The target was a DUF2175 domain-containing protein from Thermoplasmata.

Target sequence: MEYKCYICKKAFRSGEKFTFTKEGSVHLDCFVSDKRLKIEENKIEKLRTLSLILDYELTYLVELLNIKPEDDESKEITRQKIKELEKASGETTKMIYEL

Starting nanobody, numbered sequentially along the chain: QVKLEESGGGLVQAGGSLRLSCAASERTFDDGGMAWFRQAPGAEREFVAVILWIGGSKYYADSVKGRFTISRDNAKVTVYLQMNNLKREDTAVYFCAVSPSRRYPDEPSLYDYWGQGTQVTVSS

A model of the two together, with the target as the first chain:
Amino acid sequence: MEYKCYICKKAFRSGEKFTFTKEGSVHLDCFVSDKRLKIEENKIEKLRTLSLILDYELTYLVELLNIKPEDDESKEITRQKIKELEKASGETTKMIYEL
Amino acid sequence: QVKLEESGGGLVQAGGSLRLSCAASERTFDDGGMAWFRQAPGAEREFVAVILWIGGSKYYADSVKGRFTISRDNAKVTVYLQMNNLKREDTAVYFCAVSPSRRYPDEPSLYDYWGQGTQVTVSS
Repeated sequence: MEYKCYICKKAFRSGEKFTFTKEGSVHLDCFVSDKRLKIEENKIEKLRTLSLILDYELTYLVELLNIKPEDDESKEITRQKIKELEKASGETTKMIYEL
Repeated sequence: QVKLEESGGGLVQAGGSLRLSCAASERTFDDGGMAWFRQAPGAEREFVAVILWIGGSKYYADSVKGRFTISRDNAKVTVYLQMNNLKREDTAVYFCAVSPSRRYPDEPSLYDYWGQGTQVTVSS
């Protein structure tokens, strides 16, 4: 099972932060750096803010996978949170992509 | 609340082929994709293949690449696993599952719904 970053062409290592755009999977840092080179100066603060939000969302996703819930109710809580963060990070990614 | 029904398992000689089917009882293919996992006696559940609806991307475990093909019937809520050149180590109960994590589609704990499984036995 191997995703590759569409910018640097390298596979993702365990625990690395990555996201998805229309162009495929991409490292968080690659995505933000590439976007910063292409946007207008008046959008740099919005990019900075959204990039921090995305960084926090992806960090939380990585940490949620390390939870080892022991009963069915706790497993469902964790699964729902992961699904919510995948959706939220997808929305934040889209906002960055469209700057 | 989704019921998944696997079919197509059975006994087959090494080198043979089988086609597994997984049908959903309700309208559920909106949940990102569908996957096959397998479990041999005494082993943990192992990822086999996944198809993601967005982009149509397909991913396979290294042990089955080139031999197995996952596909979807666009007219039905059915996903297939075509298994060719079967080996004794492919013997397992095969399960279908829905609602993969897009990020970690090979992680069984992140799937919402599971079928009951269908036995595949490869003899030599």

All structures and binding effects described here were computed by modelling, and none was measured in an experiment.

Making the replacement Y104K in the binder's CDR3 left predicted binding about where it started. The model could not place the nanobody on the target with confidence either before or after, so no contacts could explain what trading an aromatic ring for a positive charge had done. The starting sequence remained the best design so far.

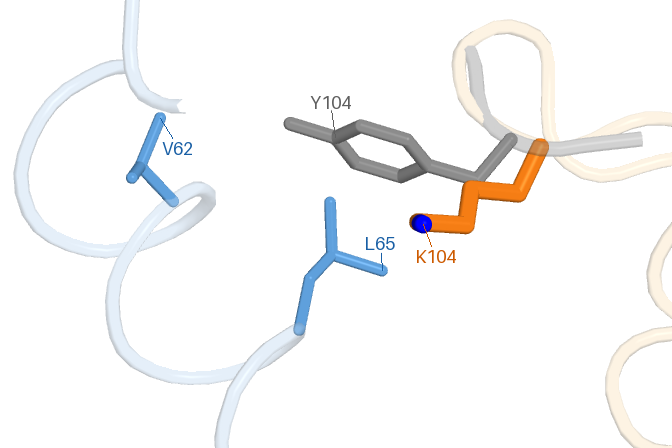
Y104K is shown with the target's V62 and L65, with the old side chain in gray, the new one in orange and target residues in blue. Each close-up shows one of several predicted models, with close polar atoms joined by dashes; the description keeps to bonds found in a majority of the models.

P100F, also in CDR3, made the binder stick far more tightly in the prediction. With proline there had been no reliable pose, whereas the new design settled into one, with F100 lying against the target's R79. An aromatic ring can offer a broad surface to the long side chain of arginine, and removing proline also frees the backbone, so either effect may have helped the loop dock. P100F was carried forward.

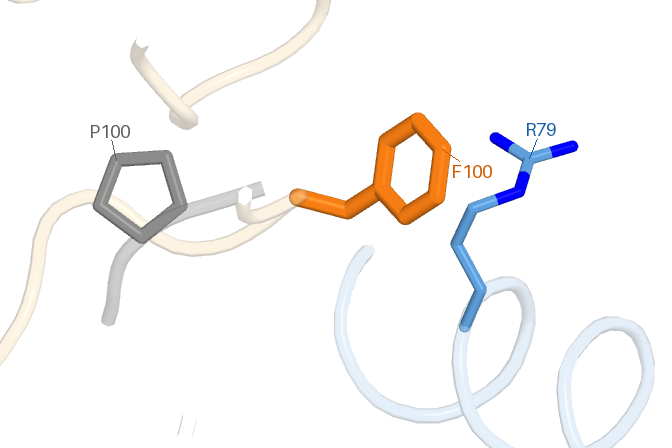
P100F is shown beside the target's R79, with the old binder laid onto the new pose.

Following L52F in CDR2, the binder was expected to hold the target less tightly than the best design so far. L52 had made no lasting contact, and F52 only grazed the target's Y3, but the pose shifted. The binder's F29, I54 and F100 gained packing against the target's K83, K22 and I82, respectively. Meanwhile, salt bridges from binder D30 to target K83 and from binder R102 to target E86 broke, and binder R103 stopped packing against target F18. Those losses may have outweighed the gains, and the replacement was dropped.

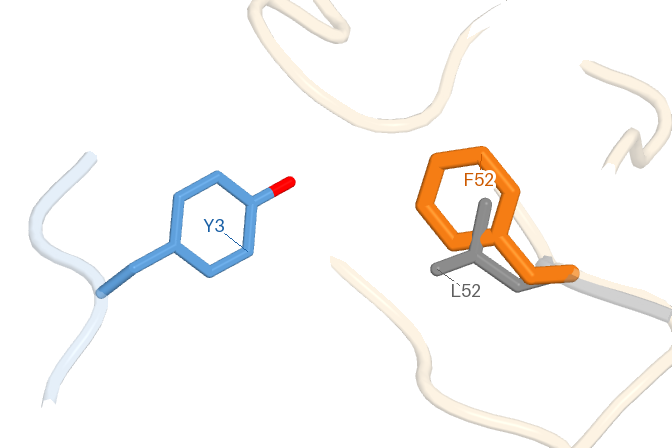
L52F is shown beside the target's Y3, with the old binder laid onto the new pose.

The CDR3 pair R103Y/P105V came out as probably looser than the best design so far. R103 had hydrogen-bonded to the backbone of the target's F18, rested against F18, L61 and L65, and formed a salt bridge with E86. Tyrosine kept the hydrogen bond and extended the packing to F20 and E86, but could not form the salt bridge. The binder's R102 lost its bridge to E86 too, and V105 only brushed the target's Y3, which proline had packed against. New contacts from binder S101 to target E86 and binder F100 to target I82 apparently did not compensate in this setting. The pair was set aside, with neither replacement singled out as the cause.

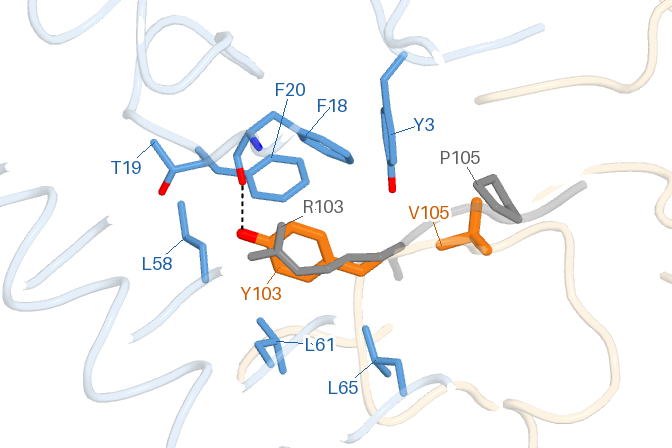
R103Y/P105V is shown with target residues including Y3, F18, F20, L61 and L65.

When P105G/L110G was made in CDR3, predicted binding fell sharply. P105 had rested on the target's Y3 and L110 on its L65, and with two glycines the design had no dependable pose. Glycine offers no side chain for packing and makes a loop more flexible, so lost surface and lost rigidity were both plausible causes. The design was discarded.

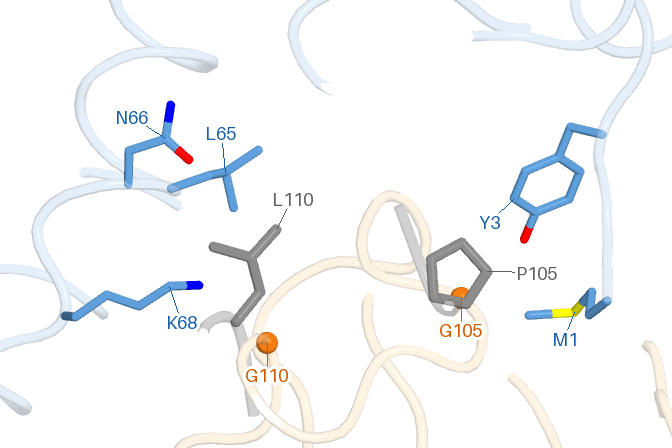
P105G/L110G is shown with the target's M1, Y3, L65, N66 and K68.

Y59G in CDR2 loosened the binder's modelled grip. The tyrosine had packed against the target's Y3, while glycine merely skimmed M1, and the pose moved. In CDR3, R102 lost its salt bridge to the target's E86, R103 its packing on L65, and Y104 its packing on R13. This came despite new contacts from binder F100 to target I82 and K83, and from binder S101 to target E86. The ring at position 59 seemed to help position the whole binder, and it was retained.

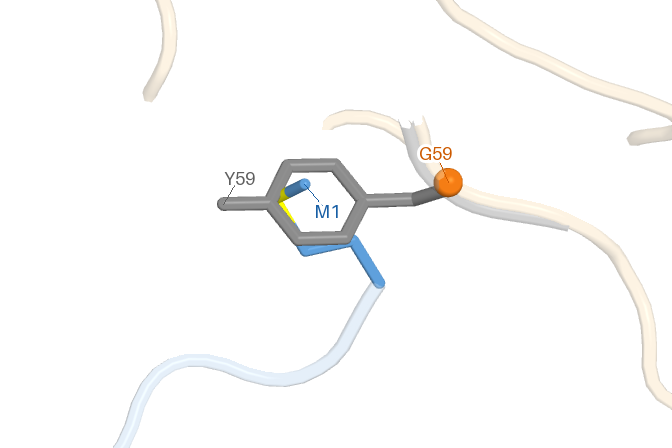
Y59G is shown near the target's M1, with the old binder laid onto the new pose.

After F100E/R102A in CDR3, the binder was predicted to bind much less tightly, and it could no longer be placed reliably. F100 had leaned on the target's R79, while R102 had packed against F20 and paired with E86. Glutamate might seem a natural partner for the target's arginine, but this design gave up a ring and a salt bridge together, and their separate costs could not be told apart. Neither replacement was kept.

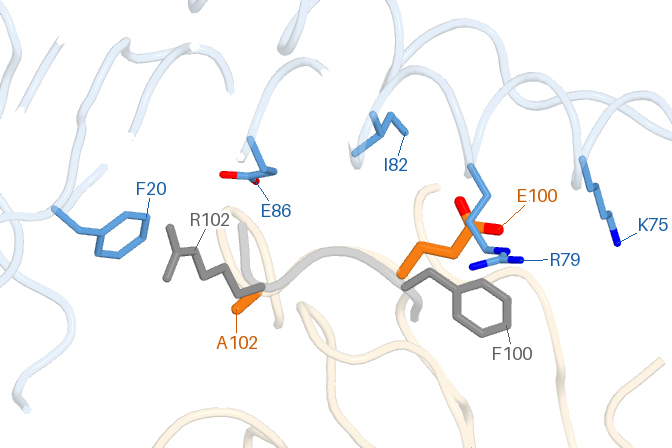
F100E/R102A is shown with the target's F20, K75, R79, I82 and E86, with the variant laid onto the earlier design's pose.

Y59N/S101K/R102N/Y113L, with one replacement in CDR2 and three in CDR3, was probably far looser than the best design so far. Previously, Y59 had packed on the target's Y3, S101 had lightly touched L65 and E86, R102 had engaged F20 and E86, and Y113 had rested on K75. Afterwards there was no trustworthy pose. Disturbing so many supports at once likely undid the docking, though no single change could be blamed, and the set was rejected.

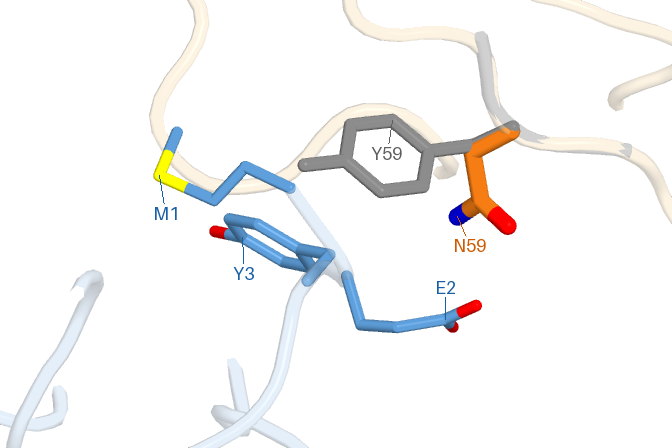
Y59N is shown with the target's M1, E2 and Y3, with the variant laid onto the earlier design's pose.

With G55D/D112N, predicted binding went up. Position 55 in CDR2 had no lasting target contact as either residue. Position 112 in CDR3 hydrogen-bonded to the target's K75 through its own backbone both before and after, a bond that needs no particular side chain. The contacts therefore did not explain the gain. Both replacements joined P100F in the best design so far.

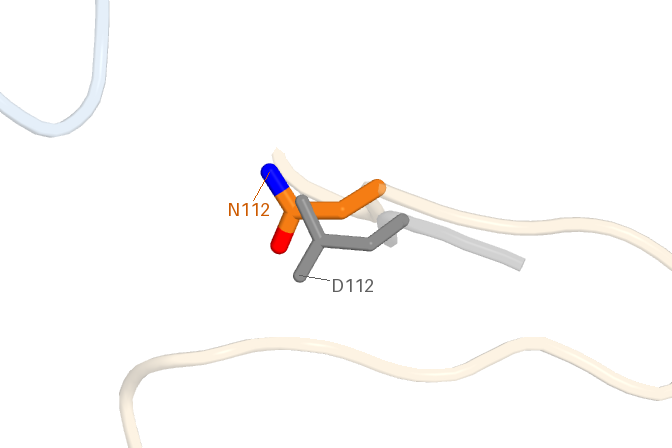
D112N is shown with no target residue close enough to be drawn.

L52F, tried on this updated binder, left it sticking about as tightly as before in the model. Neither leucine nor phenylalanine held a steady contact from this CDR2 position. The earlier penalty thus seemed to depend on the surrounding sequence and pose, but the larger ring still offered no benefit, and L52 stayed.

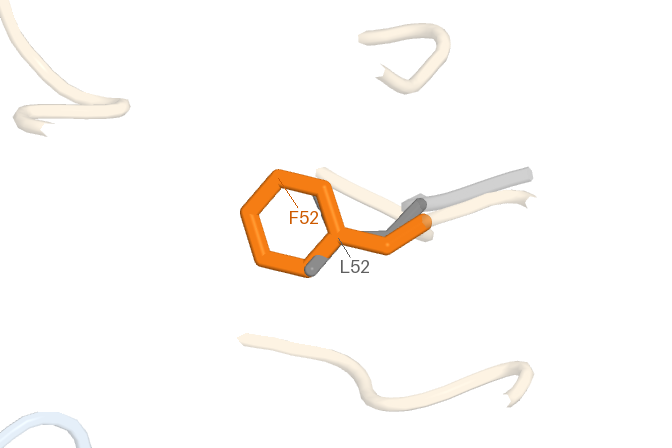
L52F is shown with no target residue near enough to appear.

Following K58T/R103Y/P105V/L110K, the binder was expected to hold the target more tightly. In CDR2, T58 grazed the target's E2, where lysine had made no stable contact. In CDR3, Y103 again gave up the salt bridge with the target's E86, kept the hydrogen bond to the F18 backbone, and packed against F18, F20, L61, L65 and E86. V105 retained proline's contact with the target's M1 but not with Y3. K110 still lay against the target's L65 and added a hydrogen bond to N66, showing how lysine can combine a greasy stem with a polar tip.

Elsewhere, binder K65 reached target E2, binder S101 hydrogen-bonded to target E86, and binder Y104 exchanged target R13 for V62. R103Y/P105V had fared worse on its own in an earlier background, so its value apparently depended on the replacements around it. All four were carried forward, with the credit belonging to the group.

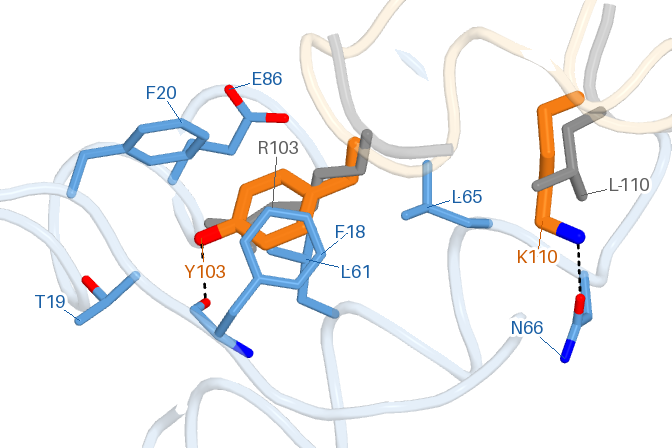
R103Y and L110K are shown with the target's F18, T19, F20, L61, L65, N66 and E86.

W53A in CDR2 was probably indistinguishable in binding from the best design so far. Neither the tryptophan nor the alanine made steady contact with the target, which would explain why removing so large a side chain mattered so little. With nothing gained, W53 was left in place.

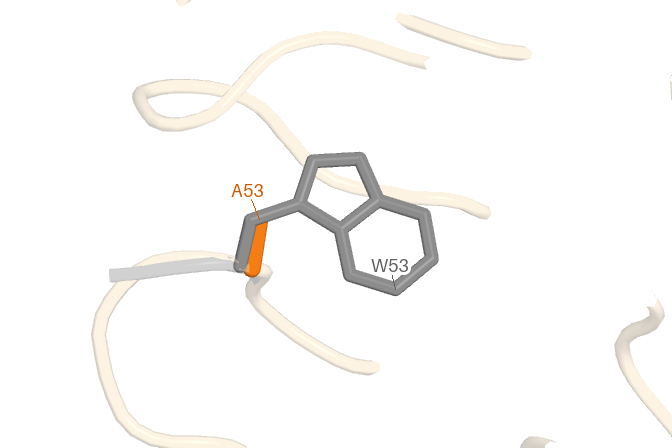
W53A is shown with no target residue within drawing range.

Making Y103F in CDR3 sent predicted binding down. Phenylalanine preserved all of the tyrosine's packing and even reached the target's L58, while binder Y113 gained a hydrogen bond to target D72. However, the hydrogen bond to the backbone of the target's F18 disappeared along with the hydroxyl. Both arginine and tyrosine had made that bond, suggesting that this largely hydrophobic site also needed a polar group. Y103 was kept.

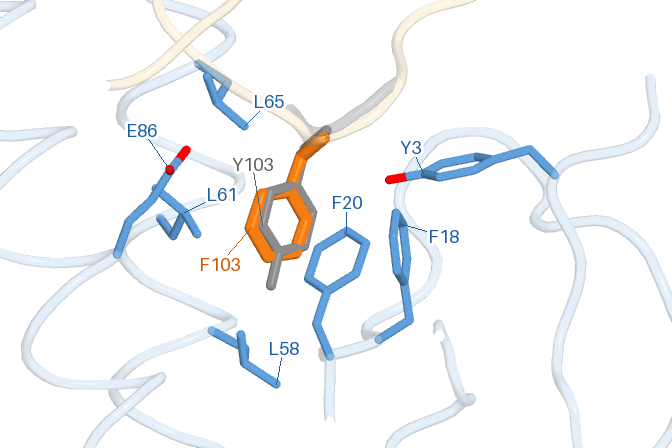
Y103F is shown with the target's Y3, F18, F20, L58, L61, L65 and E86.

R102A in CDR3, now made alone, weakened the binder's computed hold. Alanine kept both the backbone hydrogen bond to the target's Y3 and the packing on F20, and binder V105 gained contact with target Y3, so the contacts did not account for the decline. Arginine no longer formed a salt bridge with the target's E86 in the best design so far, although a longer-range attraction may still have helped. R102 stayed.

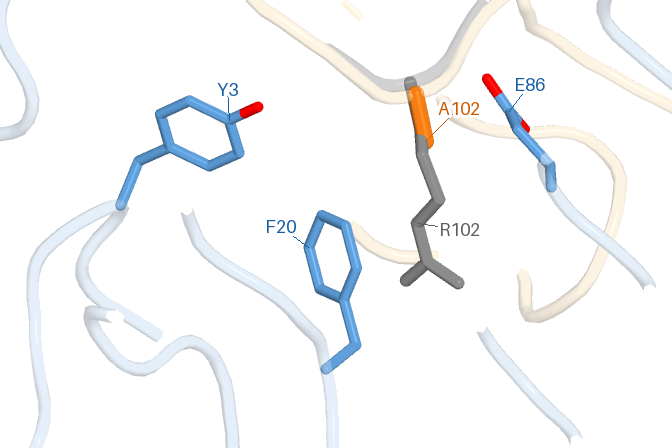
R102A is shown with the target's Y3, F20 and E86.

After T58I/Y113V, the binder was predicted to bind less tightly. In CDR2, position 58 traded a faint touch on the target's E2 for one on M1. In CDR3, the short valine lost the tyrosine's packing against the target's K75, and the binder's F100 and N112 let go of K75 as well. Binder K65 also left target E2, while binder D31 and V105 gained target K83 and Y3, respectively. Losing the cluster around K75 was a plausible cause, though the two replacements were not separated. Both were dropped.

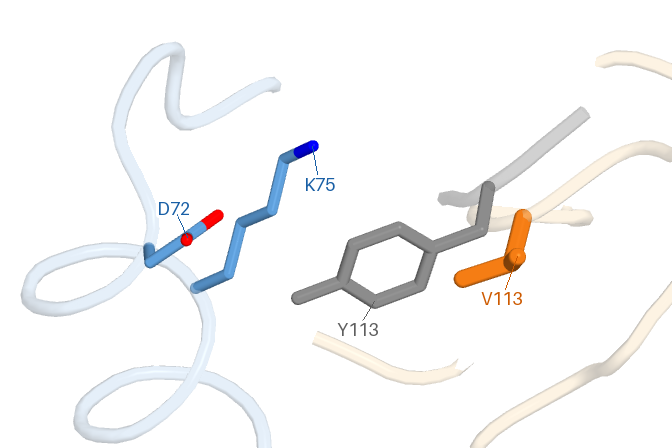
Y113V is shown with the target's D72 and K75.

The CDR3 pair F100W/N112Y was likely a looser binder than the best design so far. F100 had packed on the target's K75, R79 and I82, and tryptophan kept the first two and added P69 and T78 but lost I82. Y112 gave up the backbone hydrogen bond to the target's K75, instead bonding to the backbone of I67 and resting on P69. The binder's D31, V105 and S109 also picked up contacts with the target's K83, Y3 and K68, respectively. The bulkier rings may have displaced the loop from a better fit, a reminder that more contacts need not mean better predicted binding. The pair was not adopted.

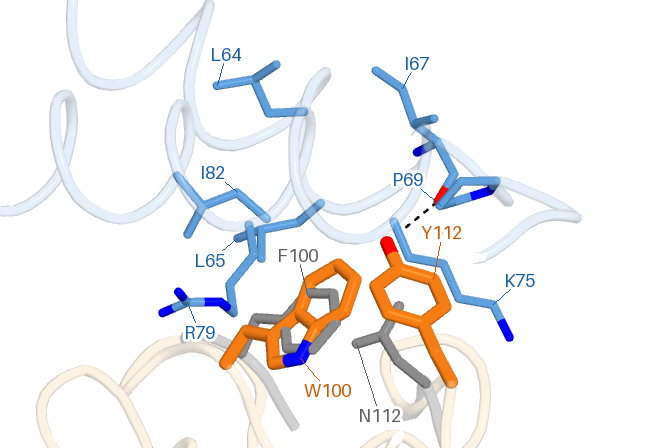
F100W/N112Y is shown with target residues including I67, P69, K75, R79 and I82.

With F100D/Y103R in CDR3, predicted binding dropped steeply. D100 still touched the target's R79 and I82, but lost K75 and formed no salt bridge. R103 kept the hydrogen bond to the target's F18 backbone, restored the salt bridge with E86 and hydrogen-bonded to S89, but lost L65. The binder's F47 and K65 also released the target's M1 and E2, while its D31 and N112 gained target E86 and P69. Since arginine at 103 had served in earlier best designs, the loss of the F100 ring was the stronger suspect, although this design did not isolate it. Neither change was kept.

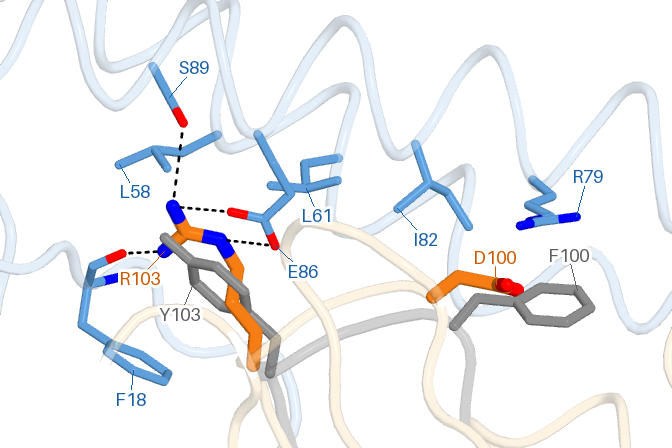
F100D/Y103R is shown with the target's F18, L58, L61, R79, I82, E86 and S89.

The best design overall carried G55D/K58T/P100F/R103Y/P105V/L110K/D112N. It was predicted to bind far better than the starting nanobody, with a moderately confident interface.

Final sequence: QVKLEESGGGLVQAGGSLRLSCAASERTFDDGGMAWFRQAPGAEREFVAVILWIDGSTYYADSVKGRFTISRDNAKVTVYLQMNNLKREDTAVYFCAVSFSRYYVDEPSKYNYWGQGTQVTVSS

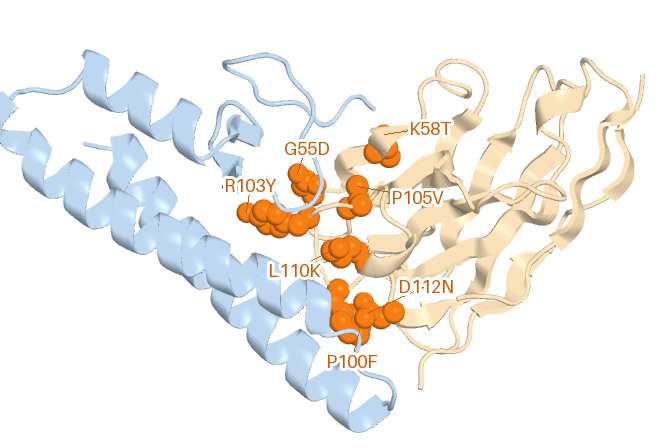
The whole final complex is shown with the target in pale blue, the binder in pale orange and the side chains that differ from the start as orange spheres.

The predictions favored a binder that worked mainly through CDR3. Position 100 did best with phenylalanine against the target's K75, R79 and I82, with binder Y113 and the backbone of N112 also holding K75. Position 103 favored a large side chain able both to pack among the target's F18, F20, L61 and L65 and to hydrogen-bond to the F18 backbone, as tyrosine did. Arginine was preferred over alanine at 102, next to the target's F20. In the final model, binder S101 bonded to target E86, binder Y104 covered target S14, G15, F18, V62 and L65, and binder K110 spanned target L65 and N66. Outside CDR3, the binder's Y59 ring and framework residues F47, D62 and K65 held the target's first three residues, while binder D30 paired with target K83.

The predictions argued against removing the ring at binder position 59, the hydroxyl of Y103 or the arginine at 102. They also disfavored combinations that put an acid at 100, enlarged both 100 and 112, shrank 113, or placed glycines at 105 and 110. The changes tried at 52 and 53 brought no predicted gain, so the modelled advantage lay in preserving well-fitted aromatic rings and the hydrogen bonds around them.